Researcher: The target is a type II toxin-antitoxin system RelE/ParE family toxin from unclassified Endozoicomonas.

Target sequence: MQVIWEIRAEQDLVEYQDYIHQFNPEASIQVVDRIFARLDTLVDQPLTGKPGRIHGTREFAIPDLPWTLIYRMQEVNLIVVVLHHRRKKPFTE

Starting minibinder: METERRRLRRELQRALRELLRAKEAYKEARRRGEDAGREAFEAAKDRVRRLASELGEPASLFKAFLR

Backbone model:
């Protein structure tokens, strides 16, 4: 199973990483590592996330981080649709 | 679980830390009007780019480190 980042999710990650990097570049490395480690886990067990608020998606809250991965499964791919920060406006748009 | 991807991620994590160190050393030299550390900084950036490419991850995810 492969991971594919939709443009929206890629932009979300870059924005969050840029924000963290301004305060603590070392922490931004750890955040990226933790997000990708959790994606590796989801690839192994894609039903770990709960059914999402957006139809056809699942949601996986990343432990100890204020982010939720919003994803769907398509054949042999896990598609990351949104990376949502809990202090930002809802991801319905 | 102990896949090639996981090994490459650990290498990328190390490369990013080395890049931060090289970047800071070069910036400090530049504050003194010196160019010391420029080649090491550029090499560290190239290593991050290569590892990201091997992982199939967009280099844009590391833009803050590369600038």
């Amino acid at each position: 199973m492969q991971v594919i980042w939709e443009i929206r999710a890629e932009q979300d990650l870059v924005e969050y990483q840029d924000y963290i990097h301004q305060f603590n570049p070392e922490a931004s490395i750890q955040v990226v590592d933790r997000i990708f480690a959790r994606l590796d886990t989801l690839v192994d067990q894609p039903l770990t996330g709960k059914p999402g608020r957006i139809h056809g998606t699942r949601e996986f809250a990343i432990p100890d981080l204020p982010w939720t991965l919003i994803y769907r499964m398509q054949e042999v791919n896990l598609i990351v649709v949104v990376l949502h920060h809990r202090r930002k406006k809802p991801f319905t748009e | 679980m102990e896949t090639e991807r996981r090994r490459l991620r650990r290498e990328l994590q190390r490369a990013l830390r080395e890049l931060l160190r090289a970047k800071e050393a070069y910036k400090e030299a530049r504050r003194r009007g010196e160019d010391a550390g420029r080649e090491a900084f550029e090499a560290a950036k190239d290593r991050v780019r290569r590892l990201a490419s091997e992982l199939g991850e967009p280099a844009s995810l590391f833009k803050a480190f590369l600038r």

Modeller: The structures and binding effects here are model predictions, and experiments might show something different.

Researcher: Take the binder mutant L16→W + A64→S. L16 in helix 1 rests against target I29, and A64 in helix 3 against target H21. What happens?

Modeller: Predicted affinity decreases sharply, so the starting design remains the running best. The mutant cannot be placed reliably on the target. Tryptophan may be too bulky, or serine may weaken a nonpolar contact, but their effects cannot be separated.

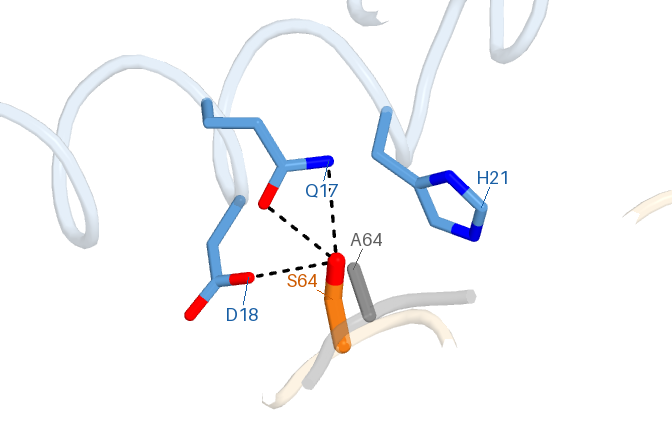
Binder A64→S near target Q17, D18 and H21, with the old side chain gray, the new one orange and target residues blue. The close-ups each come from a single predicted structure, whose polar contacts are dashed; the text counts only contacts that most of the models share.

Researcher: What about R9→K + L61→M? In helix 1, R9 touches target F36 and forms a salt bridge with D40. In helix 3, L61 meets target E10, L13 and F36, with a backbone hydrogen bond to Q17.

Modeller: Predicted binding is weaker, and both mutations are dropped. They preserve charge and hydrophobicity, so side-chain shape may matter, though the binding position is too uncertain to tell.

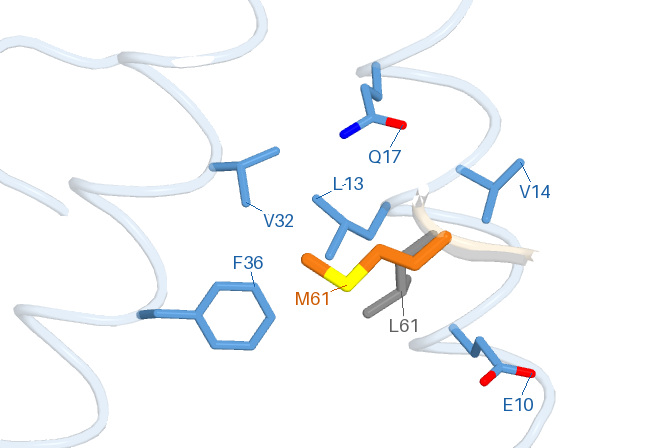
Binder L61→M, overlaid on the earlier design's pose, with target E10, L13, V14, Q17, V32 and F36.

Researcher: L55→Y + L61→I changes that same L61, plus a helix 2 leucine with no stable target contact. How does it compare?

Modeller: Predicted affinity increases, making this the running best. Y55 lies against target F36 and hydrogen-bonds to D40, while I61 retains target L13 and F36. Binder R5 now reaches target D40, and binder R9 adds target A37 and a salt bridge to D33. Tyrosine's ring and hydroxyl plausibly suit an aromatic residue beside an acid, although either mutation could supply the gain.

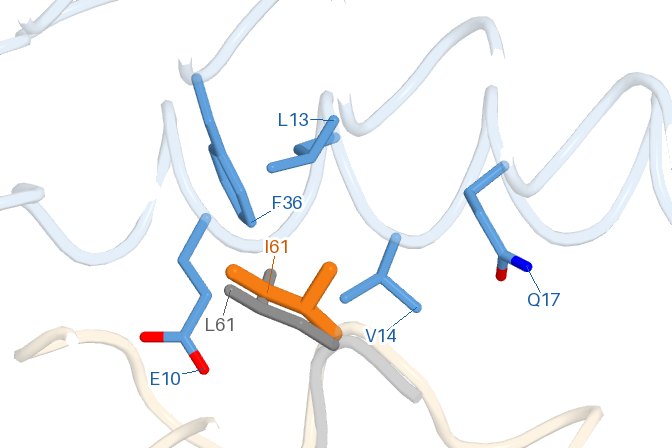
Binder L61→I with target E10, L13, V14, Q17 and F36.

Researcher: And Q13→K + R17→E in helix 1? Q13 now touches target I29 and D33, while R17 forms a salt bridge with target E26.

Modeller: The predicted effect is positive, and both join the running best. K13 forms a salt bridge with target D33 and a hydrogen bond to Q30. E17 touches target I29 but sits near the similarly charged E26. The lysine's new interactions may outweigh that repulsion, but the pair does not establish this.

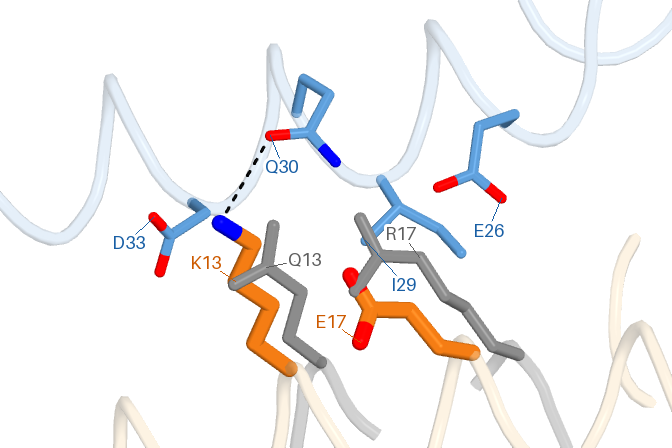
Binder Q13→K + R17→E with target E26, I29, Q30 and D33.

Researcher: Binder R6, also in helix 1, contacts target D40 and pairs with the charge of D44. What does R6→E do?

Modeller: It is predicted to be harmless, but brings no gain and is not kept. E6 makes no lasting target contact, suggesting that the original salt bridge contributes little.

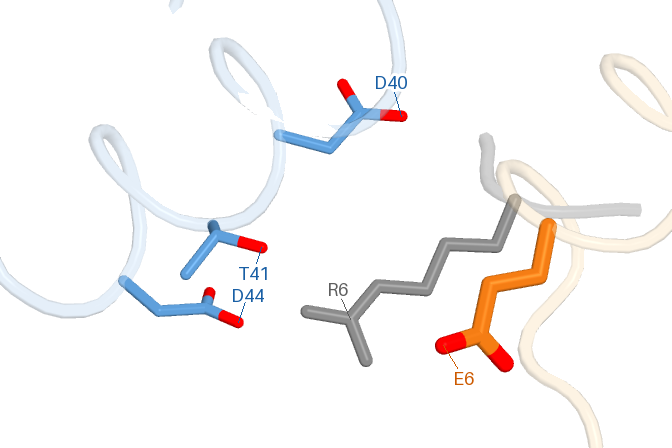
Binder R6→E with target D40, T41 and D44.

Researcher: In the binder's loop, E57 lies against target W5 and F36 and hydrogen-bonds to that tryptophan. How does E57→V fare?

Modeller: Predicted binding is much stronger, and V57 enters the running best. It touches both target rings without the hydrogen bond. A small hydrophobic side chain probably suits this patch because it avoids the cost of stripping water from a carboxylate. Binder Y55 also gains a hydrogen bond to the target's F36 backbone, and binder R5 reaches target V43, although binder I61 loses target F36.

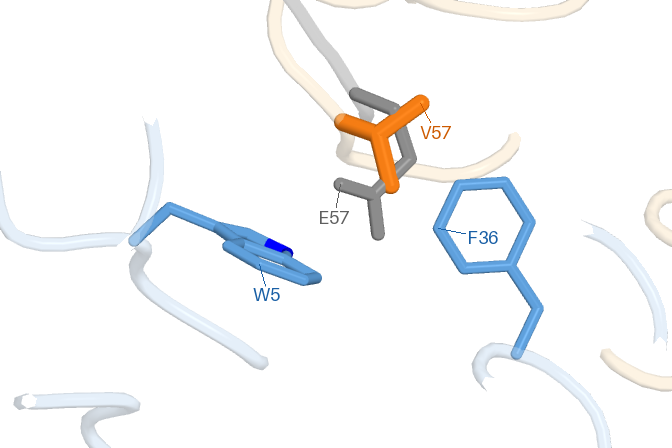
Binder E57→V with target W5 and F36.

Researcher: Consider R9→E + I61→R. R9 bridges target D33 and D40 and touches F36 and A37, while I61 sits against target L13.

Modeller: The predicted effect is strongly negative, so neither stays. E9 keeps only target F36, and R61 trades target L13 for V14 and hydrogen bonds to Q17. Placing an acid between two aspartates and putting a charge at a hydrophobic contact could both be costly.

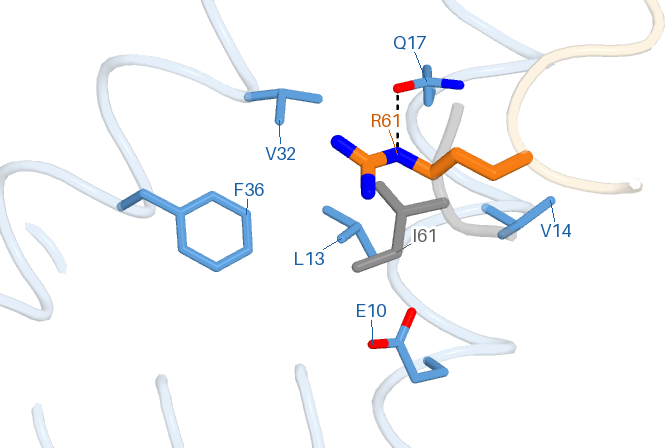
Binder I61→R with target E10, L13, V14, Q17, V32 and F36.

Researcher: What of E24→R + P58→R? E24 in helix 1 has no regular partner on the target, and P58 in the loop touches target W5 and E10.

Modeller: Predicted affinity is about the same, and the running best stands. R24 forms a salt bridge with target E26, and R58 forms one with target E10 while leaving W5. Such charge pairs may barely repay the cost of ordering long, well-hydrated side chains.

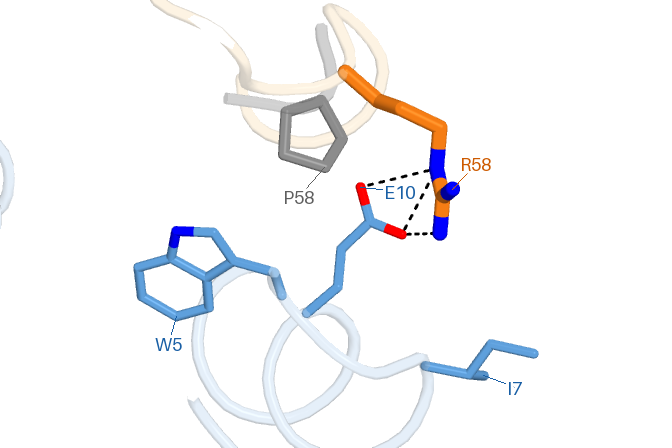
Binder P58→R with target W5, I7 and E10.

Researcher: In binder helix 3, A64 meets target H21, and F65 meets target Q17, H21 and I29. What follows from A64→Y + F65→Q?

Modeller: The predicted effect is neutral, and neither is adopted. Y64 leans on target V14 and D18, while Q65 and the backbone of binder I61 hydrogen-bond to target Q17. These contacts may offset the lost phenylalanine packing.

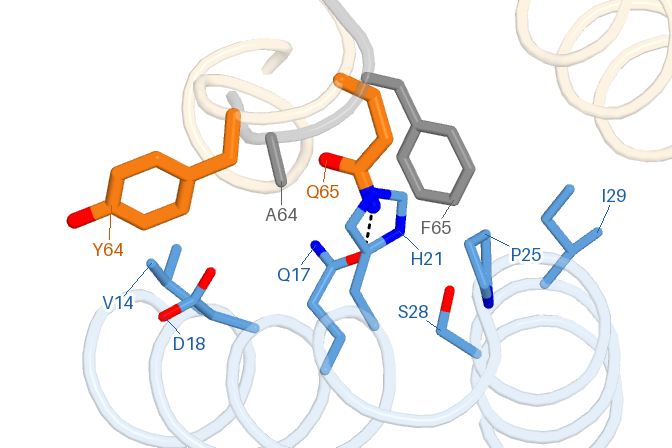
Binder A64→Y + F65→Q with target V14, Q17, D18, H21 and I29.

Researcher: K13→M + F65→L changes that phenylalanine along with the lysine that bonds to target Q30 and D33. What is the result?

Modeller: Predicted binding hardly changes, leaving the running best in place. M13 lies against target D33 and F36, L65 retains target H21 and I29, and binder K63 picks up target V14. Nonpolar packing may substitute for the lysine's polar bonds.

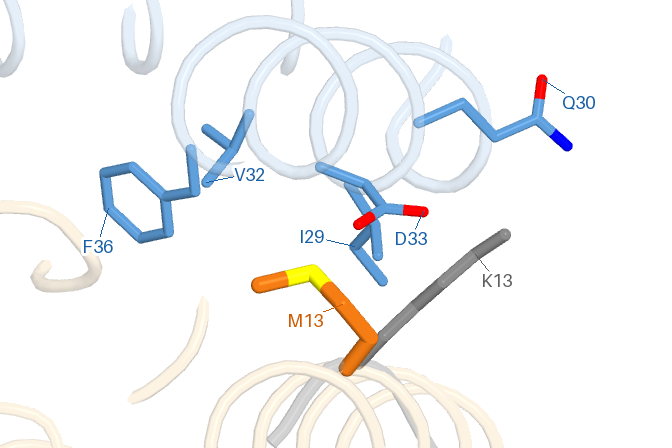
Binder K13→M with target I29, Q30, V32, D33 and F36.

Researcher: And A64→N alone, at the alanine facing target H21?

Modeller: Predicted affinity stays level, so alanine remains. N64 keeps target H21 and hydrogen-bonds to D18, while binder I61 gains a backbone hydrogen bond to target Q17. These bonds may simply replace ones made with water.

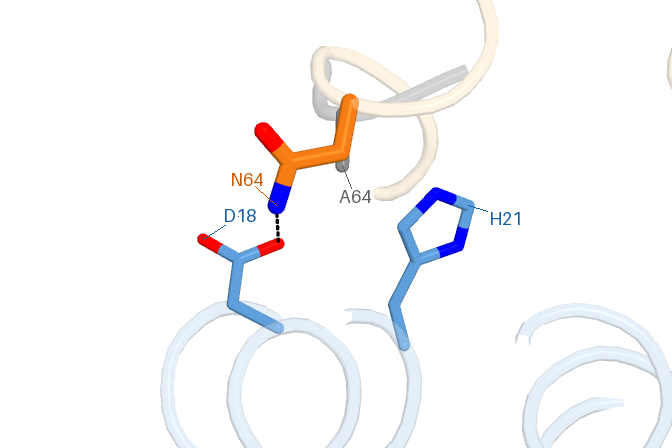
Binder A64→N with target D18 and H21.

Researcher: How about K13→M + S60→M? K13 bonds to target Q30 and D33, and S60 in helix 3 hydrogen-bonds to target E10.

Modeller: The pair is predicted to be harmless, with no advantage to carry forward. M13 touches target V32, D33 and F36, and M60 rests on target E10. Again, packing seems to compensate for lost polar bonds.

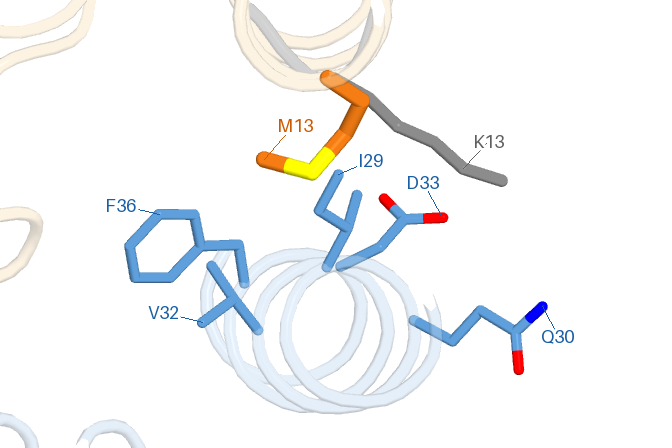
Binder K13→M beside target I29, Q30, V32, D33 and F36.

Researcher: In binder helix 1, R5 touches target V43 and forms a salt bridge with D40. Binder I61 contacts target L13. What does R5→K + I61→L give?

Modeller: Predicted affinity decreases, and the mutant is set aside. L61 reaches target W5, E10, L13 and F36, but K5 keeps only the salt bridge. Binder R6 and K13 lose their salt bridges, while binder R67 gains one to target D18. Helix 1 may sit less securely, though either mutation could be responsible.

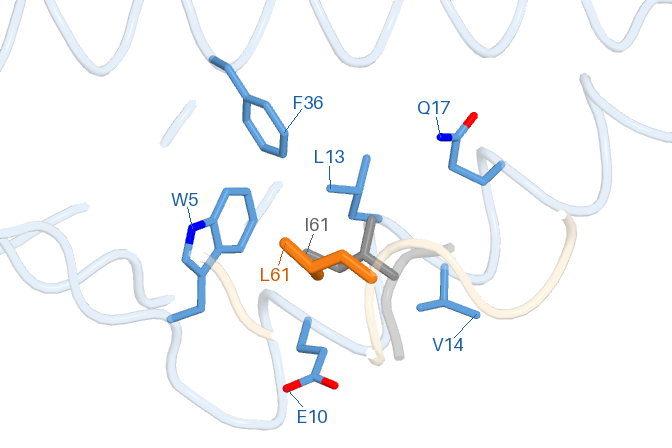
Binder I61→L with target W5, E10, L13, V14, Q17 and F36.

Researcher: What about R9→Y + Y55→I? R9 pairs with target D33 and D40, and Y55 both packs against and hydrogen-bonds to target F36 and D40.

Modeller: This is predicted to be harmful and is not retained. Y9 touches target F36 and D40 without salt bridges, and I55 has no persistent contact. Binder V57 also loses target F36. A tyrosine at position 9 apparently cannot replace the original pair's interactions.

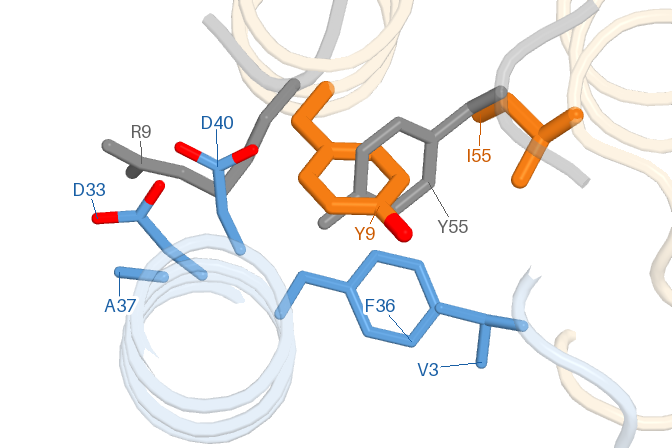
Binder R9→Y + Y55→I with target V3, D33, F36, A37 and D40.

Researcher: Y55→E + V57→I alters the same tyrosine and the loop valine lying on target W5 and F36. How does that compare?

Modeller: Predicted binding is far weaker, so the running best holds. E55 no longer engages the target, I57 keeps only target F36, and binder R5 and R6 lose packing against target D40. Glutamate may be repelled by that aspartate, and isoleucine may fit the loop site less well.

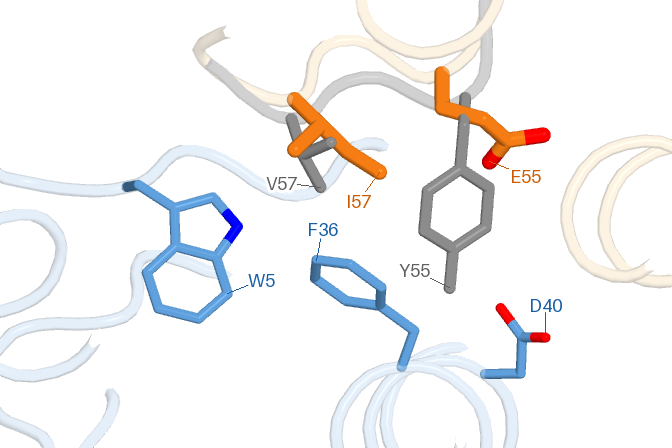
Binder Y55→E + V57→I with target W5, F36 and D40.

Researcher: In binder helix 1, L16 touches target I29, and L20 covers target P25, E26 and I29. What happens with L16→A + L20→F?

Modeller: There is little change in predicted affinity, and both leucines stay. A16 still reaches target I29, while F20 keeps target P25 and E26. Binder I61 gains target V32 and F36, but binder K13 loses its salt bridge. Small adjustments across the interface may absorb the size changes.

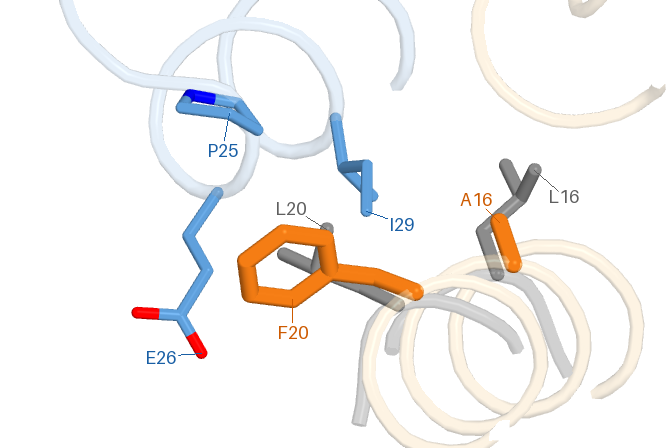
Binder L16→A + L20→F with target P25, E26 and I29.

Researcher: What does Y55→E do by itself, at the contact with target F36 and D40?

Modeller: Predicted affinity decreases greatly, and tyrosine is kept. E55 again lacks a stable contact, and binder R5 and R6 again lose packing on target D40. This mutation is therefore enough for a large predicted loss without V57→I, probably through removing the ring and bringing a negative charge near target D40.

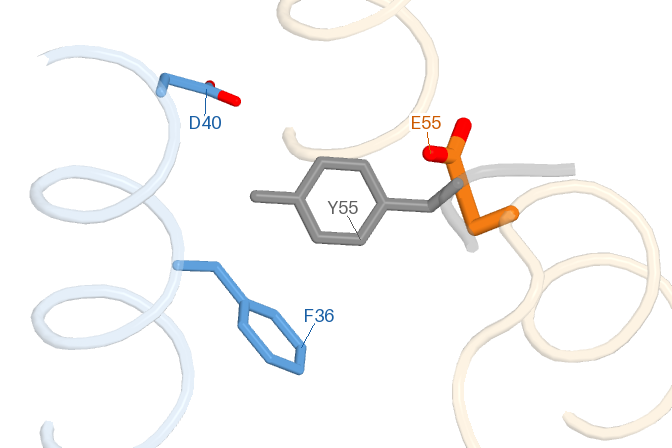
Binder Y55→E with target F36 and D40.

Researcher: And R5→W + E17→Y? R5 contacts target D40 and V43, while E17 rests on target I29.

Modeller: The predicted effect is negative, so neither is taken up. The new tryptophan only grazes target M1 and D40, whereas Y17 touches target E26 and I29 and hydrogen-bonds to Q30. Losing the arginine's packing and salt bridge may outweigh those additions, although neither mutation is isolated.

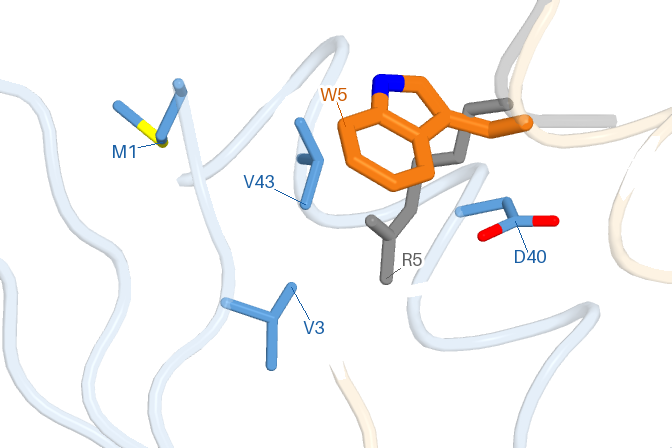
Binder R5→W with target M1, V3, D40 and V43.

Researcher: How does P58→N + S60→K fare? P58 lies against target W5 and E10, and S60 hydrogen-bonds to that glutamate.

Modeller: Predicted binding is essentially unchanged, and the pair is left out. N58 only brushes target E10, while K60 forms a salt bridge with it, perhaps balancing the lost proline packing.

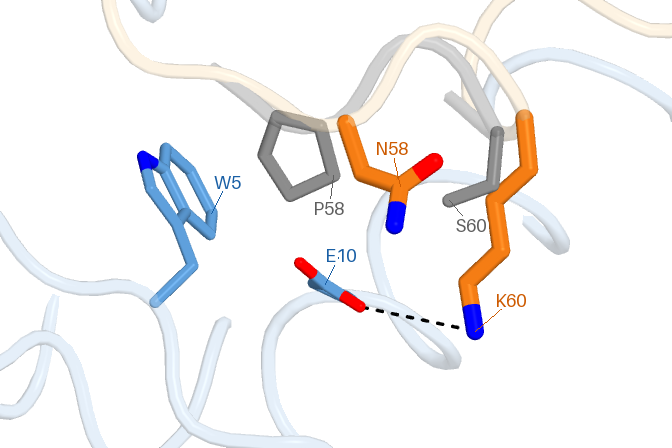
Binder P58→N + S60→K with target W5 and E10.

Researcher: Which design is best overall?

Modeller: The one carrying Q13→K + R17→E + L55→Y + E57→V + L61→I. Its predicted binding is much stronger than the starting design's, and its interface is modelled with confidence.

Final sequence: METERRRLRRELKRALEELLRAKEAYKEARRRGEDAGREAFEAAKDRVRRLASEYGVPASIFKAFLR

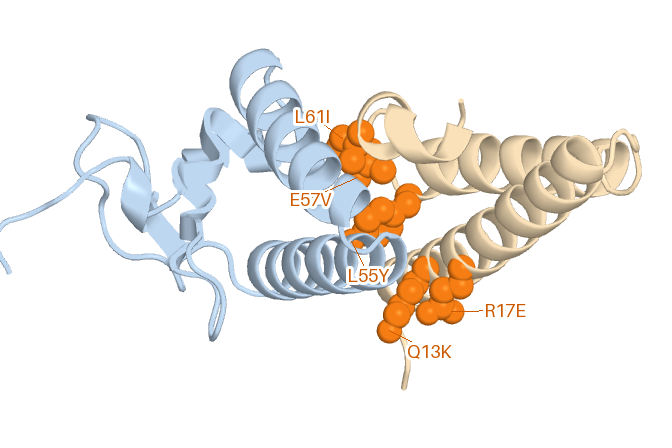
The whole final complex, with the target pale blue, the binder pale orange and side chains that differ from the start as orange spheres.

Researcher: What does this target want from a binder?

Modeller: The predictions most clearly favor a small hydrophobic residue, valine, at binder position 57 against target W5 and F36, and tyrosine at 55 to pack and hydrogen-bond at target F36 and D40. Single mutations argue against glutamate at either position.

On paired evidence alone, they favor arginines at binder 5 and 9 facing the target's acidic D33 and D40 patch, and isoleucine at 61 against target L13. They caution against replacing those arginines, even with lysine, against a charge at 61, and possibly against tryptophan at 16.

Binder L16, L20, F62 and F65 supply further hydrophobic contact along the target from H21 to F36. Binder position 13 appears to accept lysine or methionine, and positions 6, 24, 58, 60, 64 and 65 tolerate some changes, but added salt bridges or hydrogen bonds there bring no predicted gain.